Reading an antibody interface with a DUF3562 domain-containing protein

The target, a DUF3562 domain-containing protein or one domain of it: MADRAREDEAIHGVVERLTDDLSATRSPAEVEAAVAKAHASFTGRPVREFVPVLVERKARALLSDSRAGQ

The starting antibody Fv: VH: QVQLQESGPGLVKPSETLSLTCTVSGYSISSGSELGWIRQPPGKGLEWIGSIVYLLETYYNPSLKTRVTISVDTSKNQFSLKLSSVTAADTAVYYCARIPFIRRGGRYYSPDGFDIWGQGTMVTVSS VL: QSALTQPPSASGSPGQSVTISCTGTSSDVRNLNYVSWYQQHPGKAPKLMIYEDSKRPSGVPDRFSGSKSGNTASLTVSGLQAEDEADYYCSSETGSLAIVFGGGTKLTVL

Folding the sequences together gives this model.
């Protein structure tokens, strides 16, 4: 339970960093949607400590595609 | 000191399975990092084969995906590569390497760069 | 061929600066993904020189610098020394979460 709150805080940090990094090419709403999609893909994984690292990697890859939506 | 060392047969026959092991010392595989295999054919460039983040995710080069398995043995602190149905095109120096998870401001990040590499092991595919 | 294109060679005299480019050339390469750079001497494993476009690992001299603009990353080696003669590879991540390397640049120090 406390770990979920810590994870959610880390995910908010991912959104903030990607929004800043990608502000020239992506809206905050697009970043939020990509991060949420990436985060949901790790639902049920038993090890959570590094999920935000992989969420950031996946969301950044999705958002850096000029063709969008992979 | 953190060290990675490749081991396995240097000669593999065509159509068989190439099997390599990377022994990790100086840190535990379960402590969080991306562990990868990269190869380099003689006189050519680097090609990423795949990576594993223990108990979270495995990533494979799409061109090799149907032939590659990467796995971890935490009791030996090792991770392994199996590449099936090899041909002469799979002749290369094989490296294991890691991407660390870096702590910044109470959070972990991936630099997406392989900071520690093994020495490499030559694997020749020949009859 | 590689999704990241580098010139096959580059050269400079001791004390000069050389810049090596790395350009995403396939539809699968993202223009905003982090780029890393590796140095490889003959017979040796690659060594990480730059990560996250411009950051240096501990122990890498500040005469190695990285930058990125749009879909092109650059490695600049200033104050060239004989030991800088090596192959240099850029690397980045595709939208399919694959890691790709450039074809490599052989840097010669005259």
């Amino acid at each position: 339970m406390a770990d979920r709150a810590r994870e959610d805080e880390a995910i908010h940090g991912v959104v903030e960093r990607l929004t800043d990094d990608l502000s020239a090419t992506r809206s905050p709403a697009e970043v939020e949607a990509a991060v949420a999609k990436a985060h949901a893909s790790f639902t049920g994984r038993p090890v959570r400590e590094f999920v935000p690292v992989l969420v950031e990697r996946k969301a950044r890859a999705l958002l850096s595609d000029s063709r969008a939506g992979q | 000191q953190v060290q990675l060392q490749e081991s396995g047969p240097g000669l593999v026959k065509p159509s068989e399975t190439l099997s390599l092991t990377c022994t990790v010392s100086g840190y535990s595989i379960s402590s969080g990092s991306e562990l990868g295999w990269i190869r380099q054919p003689p006189g050519k460039g680097l090609e990423w084969i795949g990576s594993i983040v223990y108990l979270l995710e495995t990533y494979y080069n799409p061109s090799l995906k149907t032939r590659v398995t990467i796995s971890v043995d935490t009791s030996k602190n090792q991770f392994s590569l199996k590449l099936s149905s090899v041909t002469a095109a799979d002749t290369a120096v094989y490296y294991c390497a890691r991407i660390p998870f870096i702590r910044r401001g109470g959070r972990y990040y991936s630099p997406d760069g392989f900071d520690i590499w093994g020495q490499g092991t030559m694997v020749t595919v020949s009859s | 061929q590689s999704a990241l294109t580098q010139p096959p060679s580059a050269s400079g005299s001791p004390g000069q600066s050389v810049t090596i480019s790395c350009t995403g050339t396939s539809s699968d390469v993202r223009n905003l993904n982090y780029v890393s750079w590796y140095q490889q001497h003959p017979g040796k494993a690659p060594k990480l020189m730059i990560y996250e476009d411009s950051k240096r690992p501990s122990g890498v001299p500040d005469r190695f610098s990285g930058s990125k603009s749009g879909n092109t990353a650059s490695l600049t080696v200033s104050g060239l020394q004989a030991e800088d003669e090596a192959d240099y590879y850029c690397s980045s991540e595709t939208g399919s979460l694959a890691i790709v390397f450039g074809g490599g640049t052989k840097l010669t120090v005259l």

The site is largely helical. It includes a hydrophobic patch around Phe50, Val53 and Leu54, the charged Arg17, Arg57 and Lys58, and loop residues such as Arg45 and Val47. Numbering runs sequentially along each chain. Antibody residues carry the prefix VH or VL, and all others are the target's.

Every structure and outcome here is a computed estimate, and none has been measured. Each design is compared with the incumbent, the best so far, which at first is the starting Fv.

1. Problem: VL Ser96 has no steady contact with the target. What does lysine in its place do? Solution: Computed binding is essentially unchanged, and the starting Fv stays. The lysine only grazes Asp65, probably too little for their opposite charges to matter.

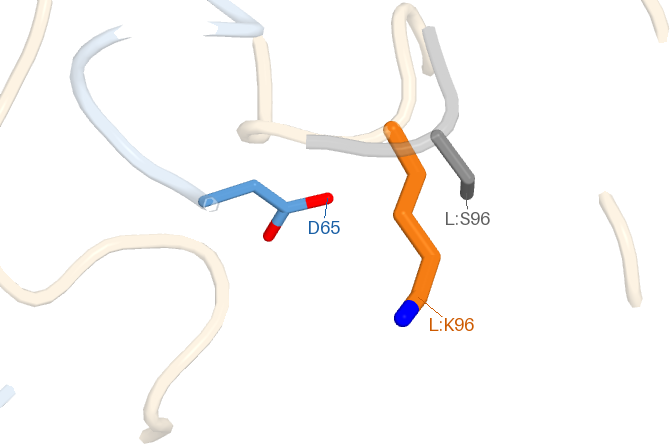
Lysine in place of VL Ser96 near Asp65, with the old side chain gray, the new one orange and target residues blue. In every panel, a dashed line is a polar contact in that particular model; the discussion ignores those that don't recur across predictions.

2. Problem: VH Glu57, in CDR-H2, forms a salt bridge with Arg45. How does tryptophan fare in its place? Solution: This design is predicted to bind more tightly and becomes the incumbent. VH Trp57 packs against Phe42 and Lys58, while VH Tyr59 gains a hydrogen bond to Arg57. Laying a broad ring against a phenyl group and lysine's hydrocarbon stem plausibly repays the lost salt bridge.

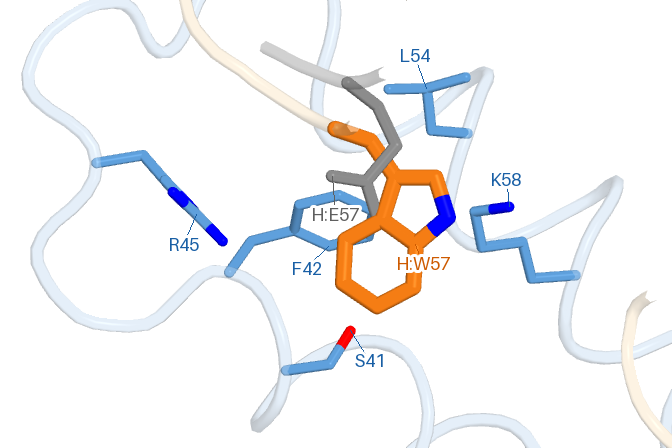
Tryptophan in place of VH Glu57, with Phe42, Arg45, Leu54 and Lys58.

3. Problem: VH Tyr59 hydrogen-bonds to Arg57, and VH Ser110 brushes Val53 and Arg57. What follows from methionine in place of the tyrosine and threonine in place of the serine? Solution: The pair is neutral in silico and is not kept. The methionine finds no steady partner, while the threonine packs against Val53. Gains and losses may cancel.

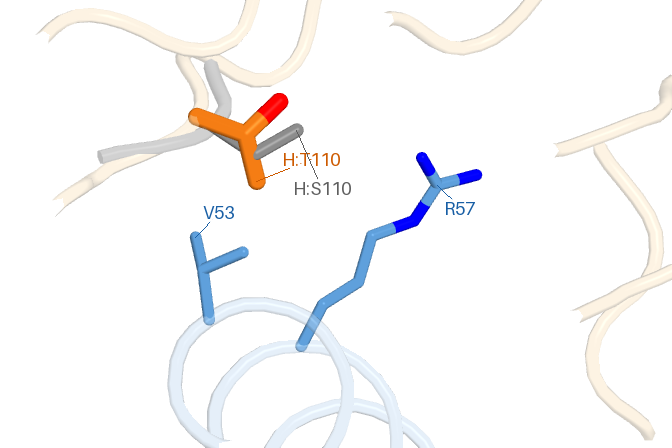
Threonine in place of VH Ser110, with Val53 and Arg57.

4. Problem: VH Ser31 makes only glancing contact with Phe50. Does proline in its place matter? Solution: Computed binding holds level, so the incumbent stands. The proline and VH Leu56 both pick up packing against Val47, apparently too modest an addition to count.

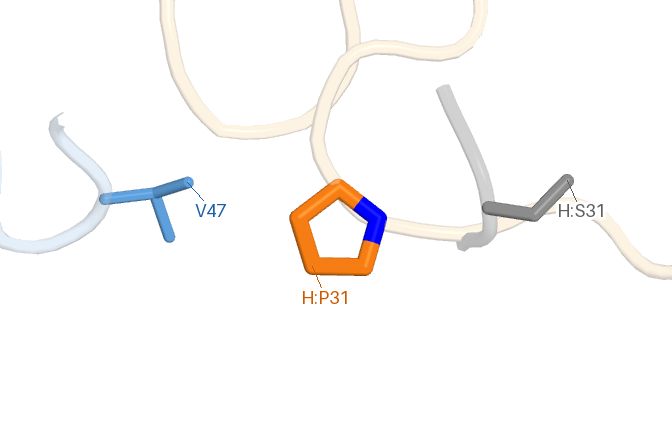
Proline in place of VH Ser31, with Val47.

5. Problem: VH Leu56 packs against Arg45, Phe50 and Leu54, and its backbone hydrogen-bonds to Arg45. VH Phe101 lies against Phe50, Val53 and Leu54. What happens with phenylalanine in place of the leucine and tyrosine in place of VH Phe101? Solution: Computed binding goes down sharply, and the design is dropped. No reliable pose emerges, so new contacts cannot be read. A rigid ring may crowd the hydrophobic patch, or a hydroxyl may be buried without a partner, but neither change is tested alone.

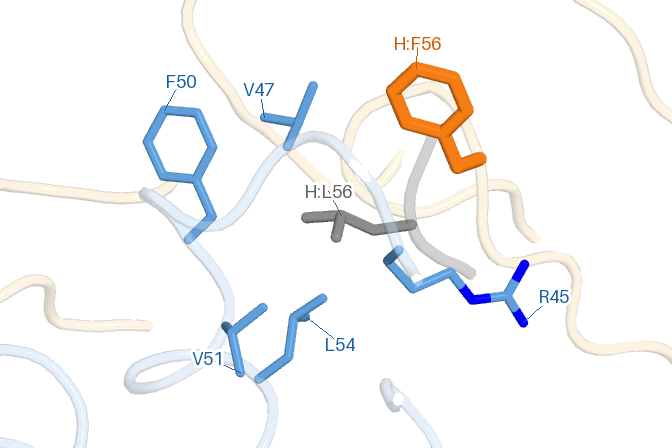
Phenylalanine in place of VH Leu56, with Arg45, Val47, Phe50, Val51 and Leu54.

6. Problem: VL Gly95 hydrogen-bonds through its backbone to Ser64. What is the effect of glutamate in its place? Solution: The change is computed to be strongly unfavorable and is discarded. The glutamate presses against Asp65, the pose shifts, and CDR-L1 loses hydrogen bonds to the backbone of Leu63, Ser64 and Ser66. Charge repulsion and added bulk are the likely causes.

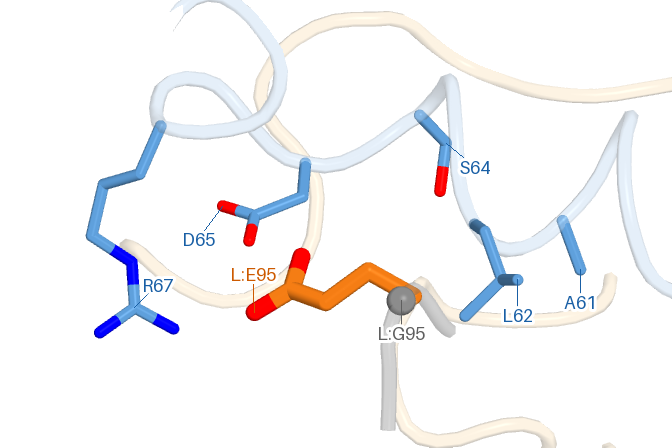
Glutamate in place of VL Gly95, with Ala61, Leu62, Ser64 and Asp65.

7. Problem: VH Arg107 packs against Arg17 despite their like charges and forms a salt bridge with Glu56. VL Thr94 skims Ala61 and Ser64. How do tryptophan in place of the arginine and histidine in place of the threonine perform? Solution: The design underperforms by a wide margin in silico and is set aside. The complex cannot be modelled with confidence. Either ring might fit poorly, but the cause remains unresolved.

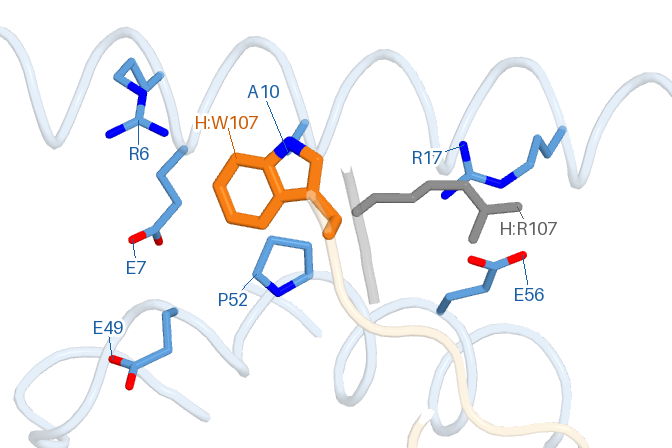
Tryptophan in place of VH Arg107, with Arg17, Glu49 and Glu56 among the surrounding residues.

8. Problem: VH Tyr108 hydrogen-bonds to Glu49 and packs against Glu49, Phe50 and Val53. VL Asn31 hydrogen-bonds to Thr25, Leu63 and Ser64. What comes of arginine in place of the tyrosine and threonine in place of the asparagine? Solution: This design is predicted to bind far more weakly, and the incumbent remains. The arginine sits against the like-charged Arg17, and the threonine has no steady contact. Both sets of original interactions vanish, and either loss could be responsible.

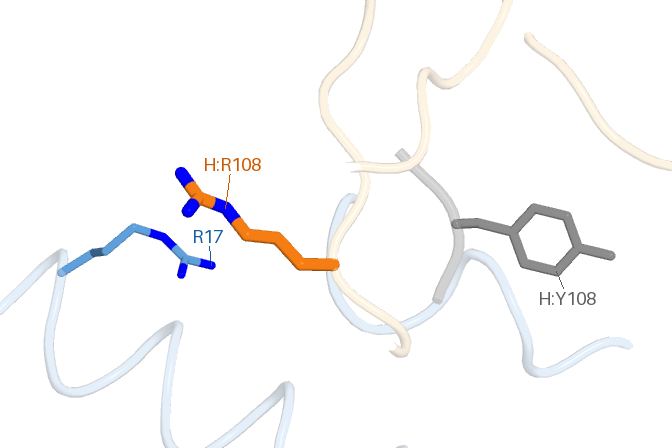
Arginine in place of VH Tyr108, with Arg17.

9. Problem: VH Tyr59 still hydrogen-bonds to Arg57. What does arginine in its place do, as the only change? Solution: Computed binding goes up, making this the incumbent, with VH Trp57 and VH Arg59. The new arginine lies near Arg57, where repulsion would be expected, and VH Ser110 gains a hydrogen bond to that residue. Local rearrangement may help, but the contacts do not really explain the gain.

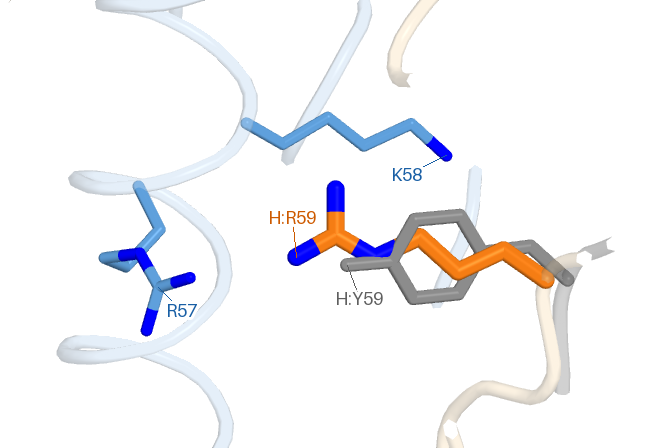
Arginine in place of VH Tyr59, with Arg57 and Lys58.

10. Problem: VH Leu56 rests against Arg45, Phe50 and Leu54, while VL Asp28 just reaches Ser64 and Asp65. What results from methionine in place of the leucine and glycine in place of the aspartate? Solution: The design outperforms in silico, and both changes join the incumbent. VH Met56 loses the backbone hydrogen bond to Arg45 but extends its packing to Pro46 and Val47, and VL Gly28 makes no steady contact. A flexible, unbranched chain may follow this surface better, and removing an acid near Asp65 may ease repulsion. The credit cannot be divided.

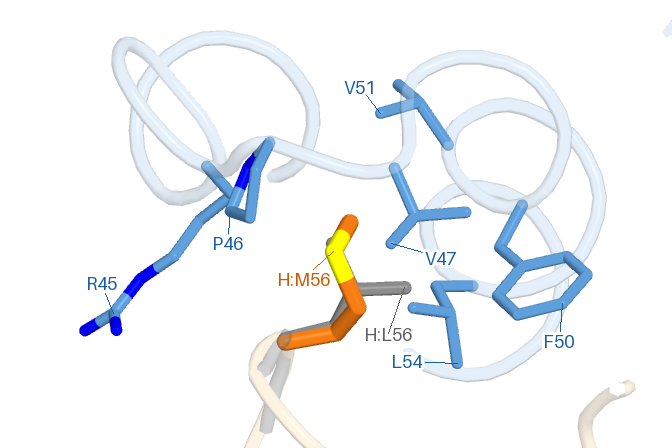
Methionine in place of VH Leu56, with Arg45, Pro46, Val47, Phe50, Val51 and Leu54.

11. Problem: VH Ser30 grazes Phe50. What happens with glycine in its place? Solution: Computed binding stays about the same, and the serine is retained. Glycine is just as marginal a neighbor of Phe50, suggesting that the hydroxyl contributes little.

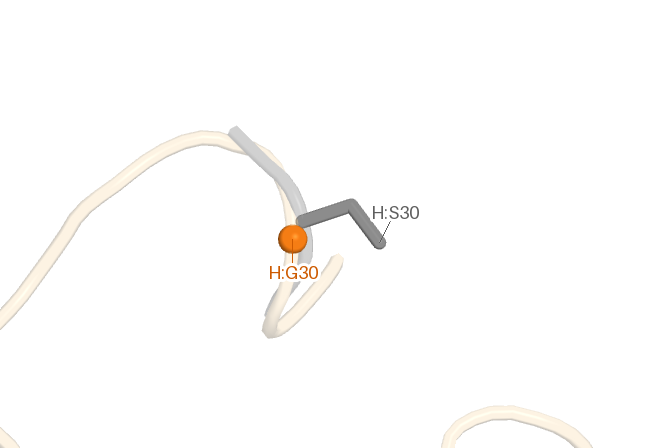
Glycine in place of VH Ser30, with no target residue close enough to be drawn.

12. Problem: What about proline in place of VH Ser30, at the same fringe of Phe50? Solution: The change is computed to be neutral and is left out. Proline also hardly reaches the target. With flexible and rigid residues performing alike, this position seems to matter little.

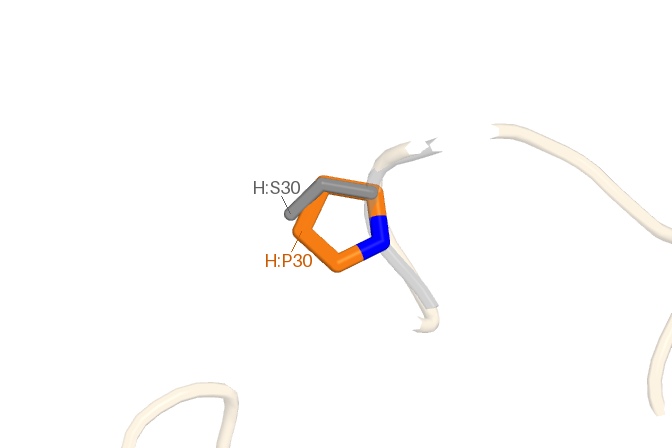
Proline in place of VH Ser30, with no target residue near enough to show.

13. Problem: In the incumbent, VL Arg30 only brushes Thr25. How does asparagine do in its place? Solution: The design is predicted to bind about as tightly, and the arginine stays. The asparagine grazes Ser66 instead, so one faint contact probably just replaces another.

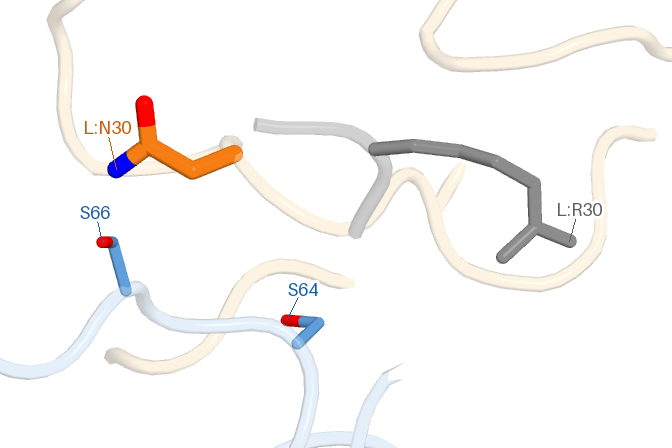
Asparagine in place of VL Arg30, with Ser64 and Ser66.

14. Problem: VH Arg59 sits near the like-charged Arg57. Does lysine in its place make a difference? Solution: The two designs tie in silico, and the incumbent is kept. Lysine puts the same charge near Arg57, so arginine's guanidinium group appears not to be essential.

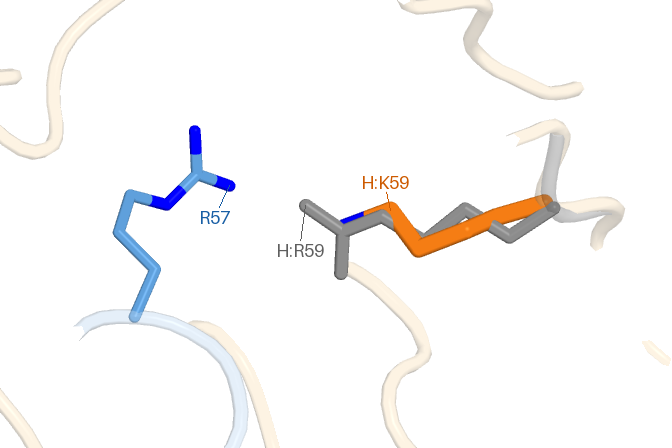
Lysine in place of VH Arg59, with Arg57.

15. Problem: VH Leu55 packs against Pro46. What follows from isoleucine in its place? Solution: Computed binding barely moves, and leucine remains. Isoleucine keeps Pro46, adds Val47 and makes a backbone hydrogen bond to Arg45. Either aliphatic shape seems to serve, a reminder that extra contacts need not improve a prediction.

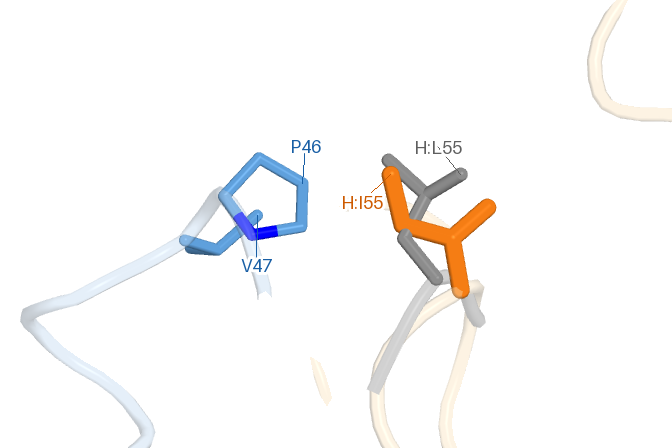
Isoleucine in place of VH Leu55, with Pro46 and Val47.

16. Problem: VL Glu93 now packs against Ala61. What does the shorter aspartate do in its place? Solution: It is computed to be neither favorable nor unfavorable and is not adopted. Aspartate keeps that packing, and VL Gly95 gains a backbone hydrogen bond with Ala61. The acid's length seems unimportant here.

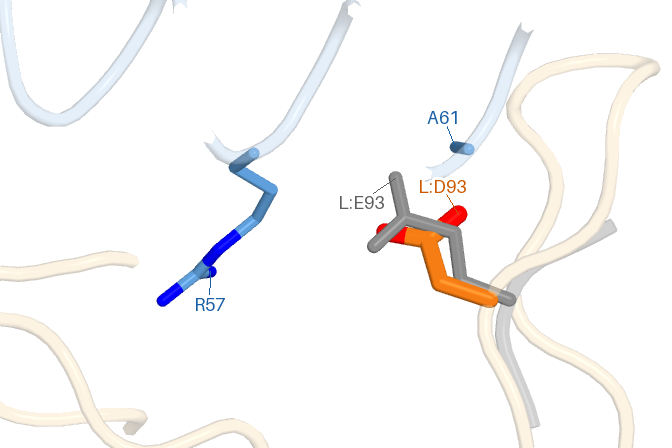
Aspartate in place of VL Glu93, with Arg57 and Ala61.

17. Problem: VL Val29 has no steady target contact, and VL Arg30 skims Thr25. How do tyrosine in place of the valine and asparagine in place of the arginine fare? Solution: Predicted binding is much as before, so neither is carried forward. The tyrosine brushes Thr25, Arg26 and Ser66, the asparagine grazes Thr25, and VL Asn31 regains a hydrogen bond to Thr25. The new side chains are probably too peripheral to add much.

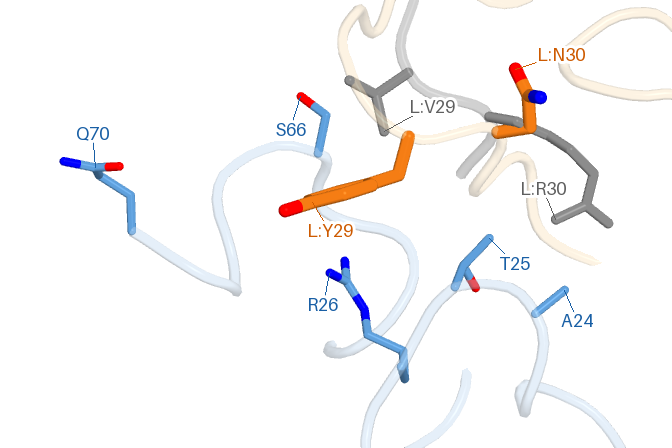
Tyrosine in place of VL Val29 and asparagine in place of VL Arg30, with Thr25, Arg26 and Ser66.

18. Problem: VH Arg107 lies against Arg17, and VL Thr94 lightly touches Ala61 and Ser64. What happens with glutamine in place of each? Solution: The design matches the incumbent in silico without displacing it. VH Gln107 leaves Arg17 and grazes Ala10, while VL Gln94 keeps the threonine's light contacts. Neither original side chain seems essential, which suggests that design 7 suffered from what it introduced.

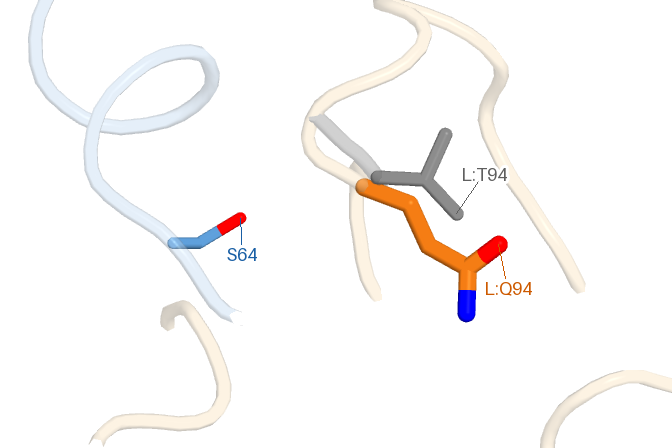
Glutamine in place of VL Thr94, with Ser64.

The best design overall is design 10, which carries VH Met56, VH Trp57, VH Arg59 and VL Gly28. Its modelled interface is confident, and it is predicted to bind far more tightly than the starting Fv.

Its sequence: VH: QVQLQESGPGLVKPSETLSLTCTVSGYSISSGSELGWIRQPPGKGLEWIGSIVYLMWTRYNPSLKTRVTISVDTSKNQFSLKLSSVTAADTAVYYCARIPFIRRGGRYYSPDGFDIWGQGTMVTVSS VL: QSALTQPPSASGSPGQSVTISCTGTSSGVRNLNYVSWYQQHPGKAPKLMIYEDSKRPSGVPDRFSGSKSGNTASLTVSGLQAEDEADYYCSSETGSLAIVFGGGTKLTVL

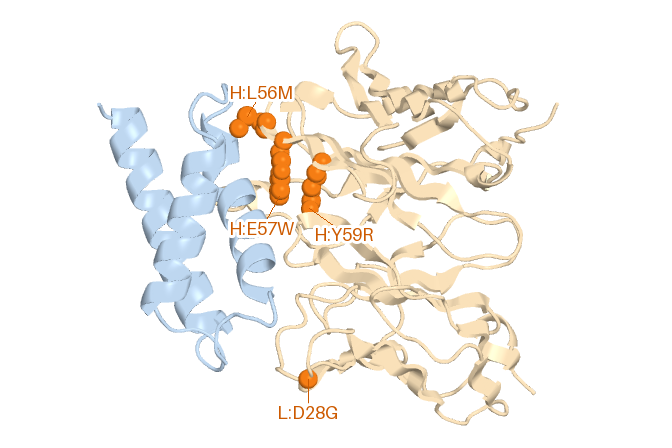
The whole final complex, with the target pale blue, the binder pale orange and side chains that differ from the start as orange spheres.

The predictions favor a well-fitted hydrophobic cover over the target's Phe50, Val53 and Leu54. In the best design it comes from aliphatic VH Val53, flexible VH Met56 and aromatic VH Phe101 and VH Tyr108, the last also hydrogen-bonding to Glu49. Tryptophan at VH 57 extends this cover to Phe42 and Lys58, and leucine or isoleucine at VH 55 meets Pro46.

Around Arg57, the model retains a salt bridge from VH Glu34 and a hydrogen bond from VH Ser110, yet favors arginine or lysine at VH 59 for reasons that remain unclear. Farther along, VL Tyr34 packs against Arg60 and VL Leu97 against Lys58 and Leu62, while VL Asn31 and the backbone of VL Gly95 hold Ser64. Fringe positions such as VH 30, VL 30 and VL 96 offer little with the residues tried.

The predictions argue most directly against glutamate at VL 95, beside Asp65. They also disfavor three pairs whose members are not tested separately: phenylalanine at VH 56 with tyrosine at VH 101, tryptophan at VH 107 with histidine at VL 94, and arginine at VH 108 with threonine at VL 31.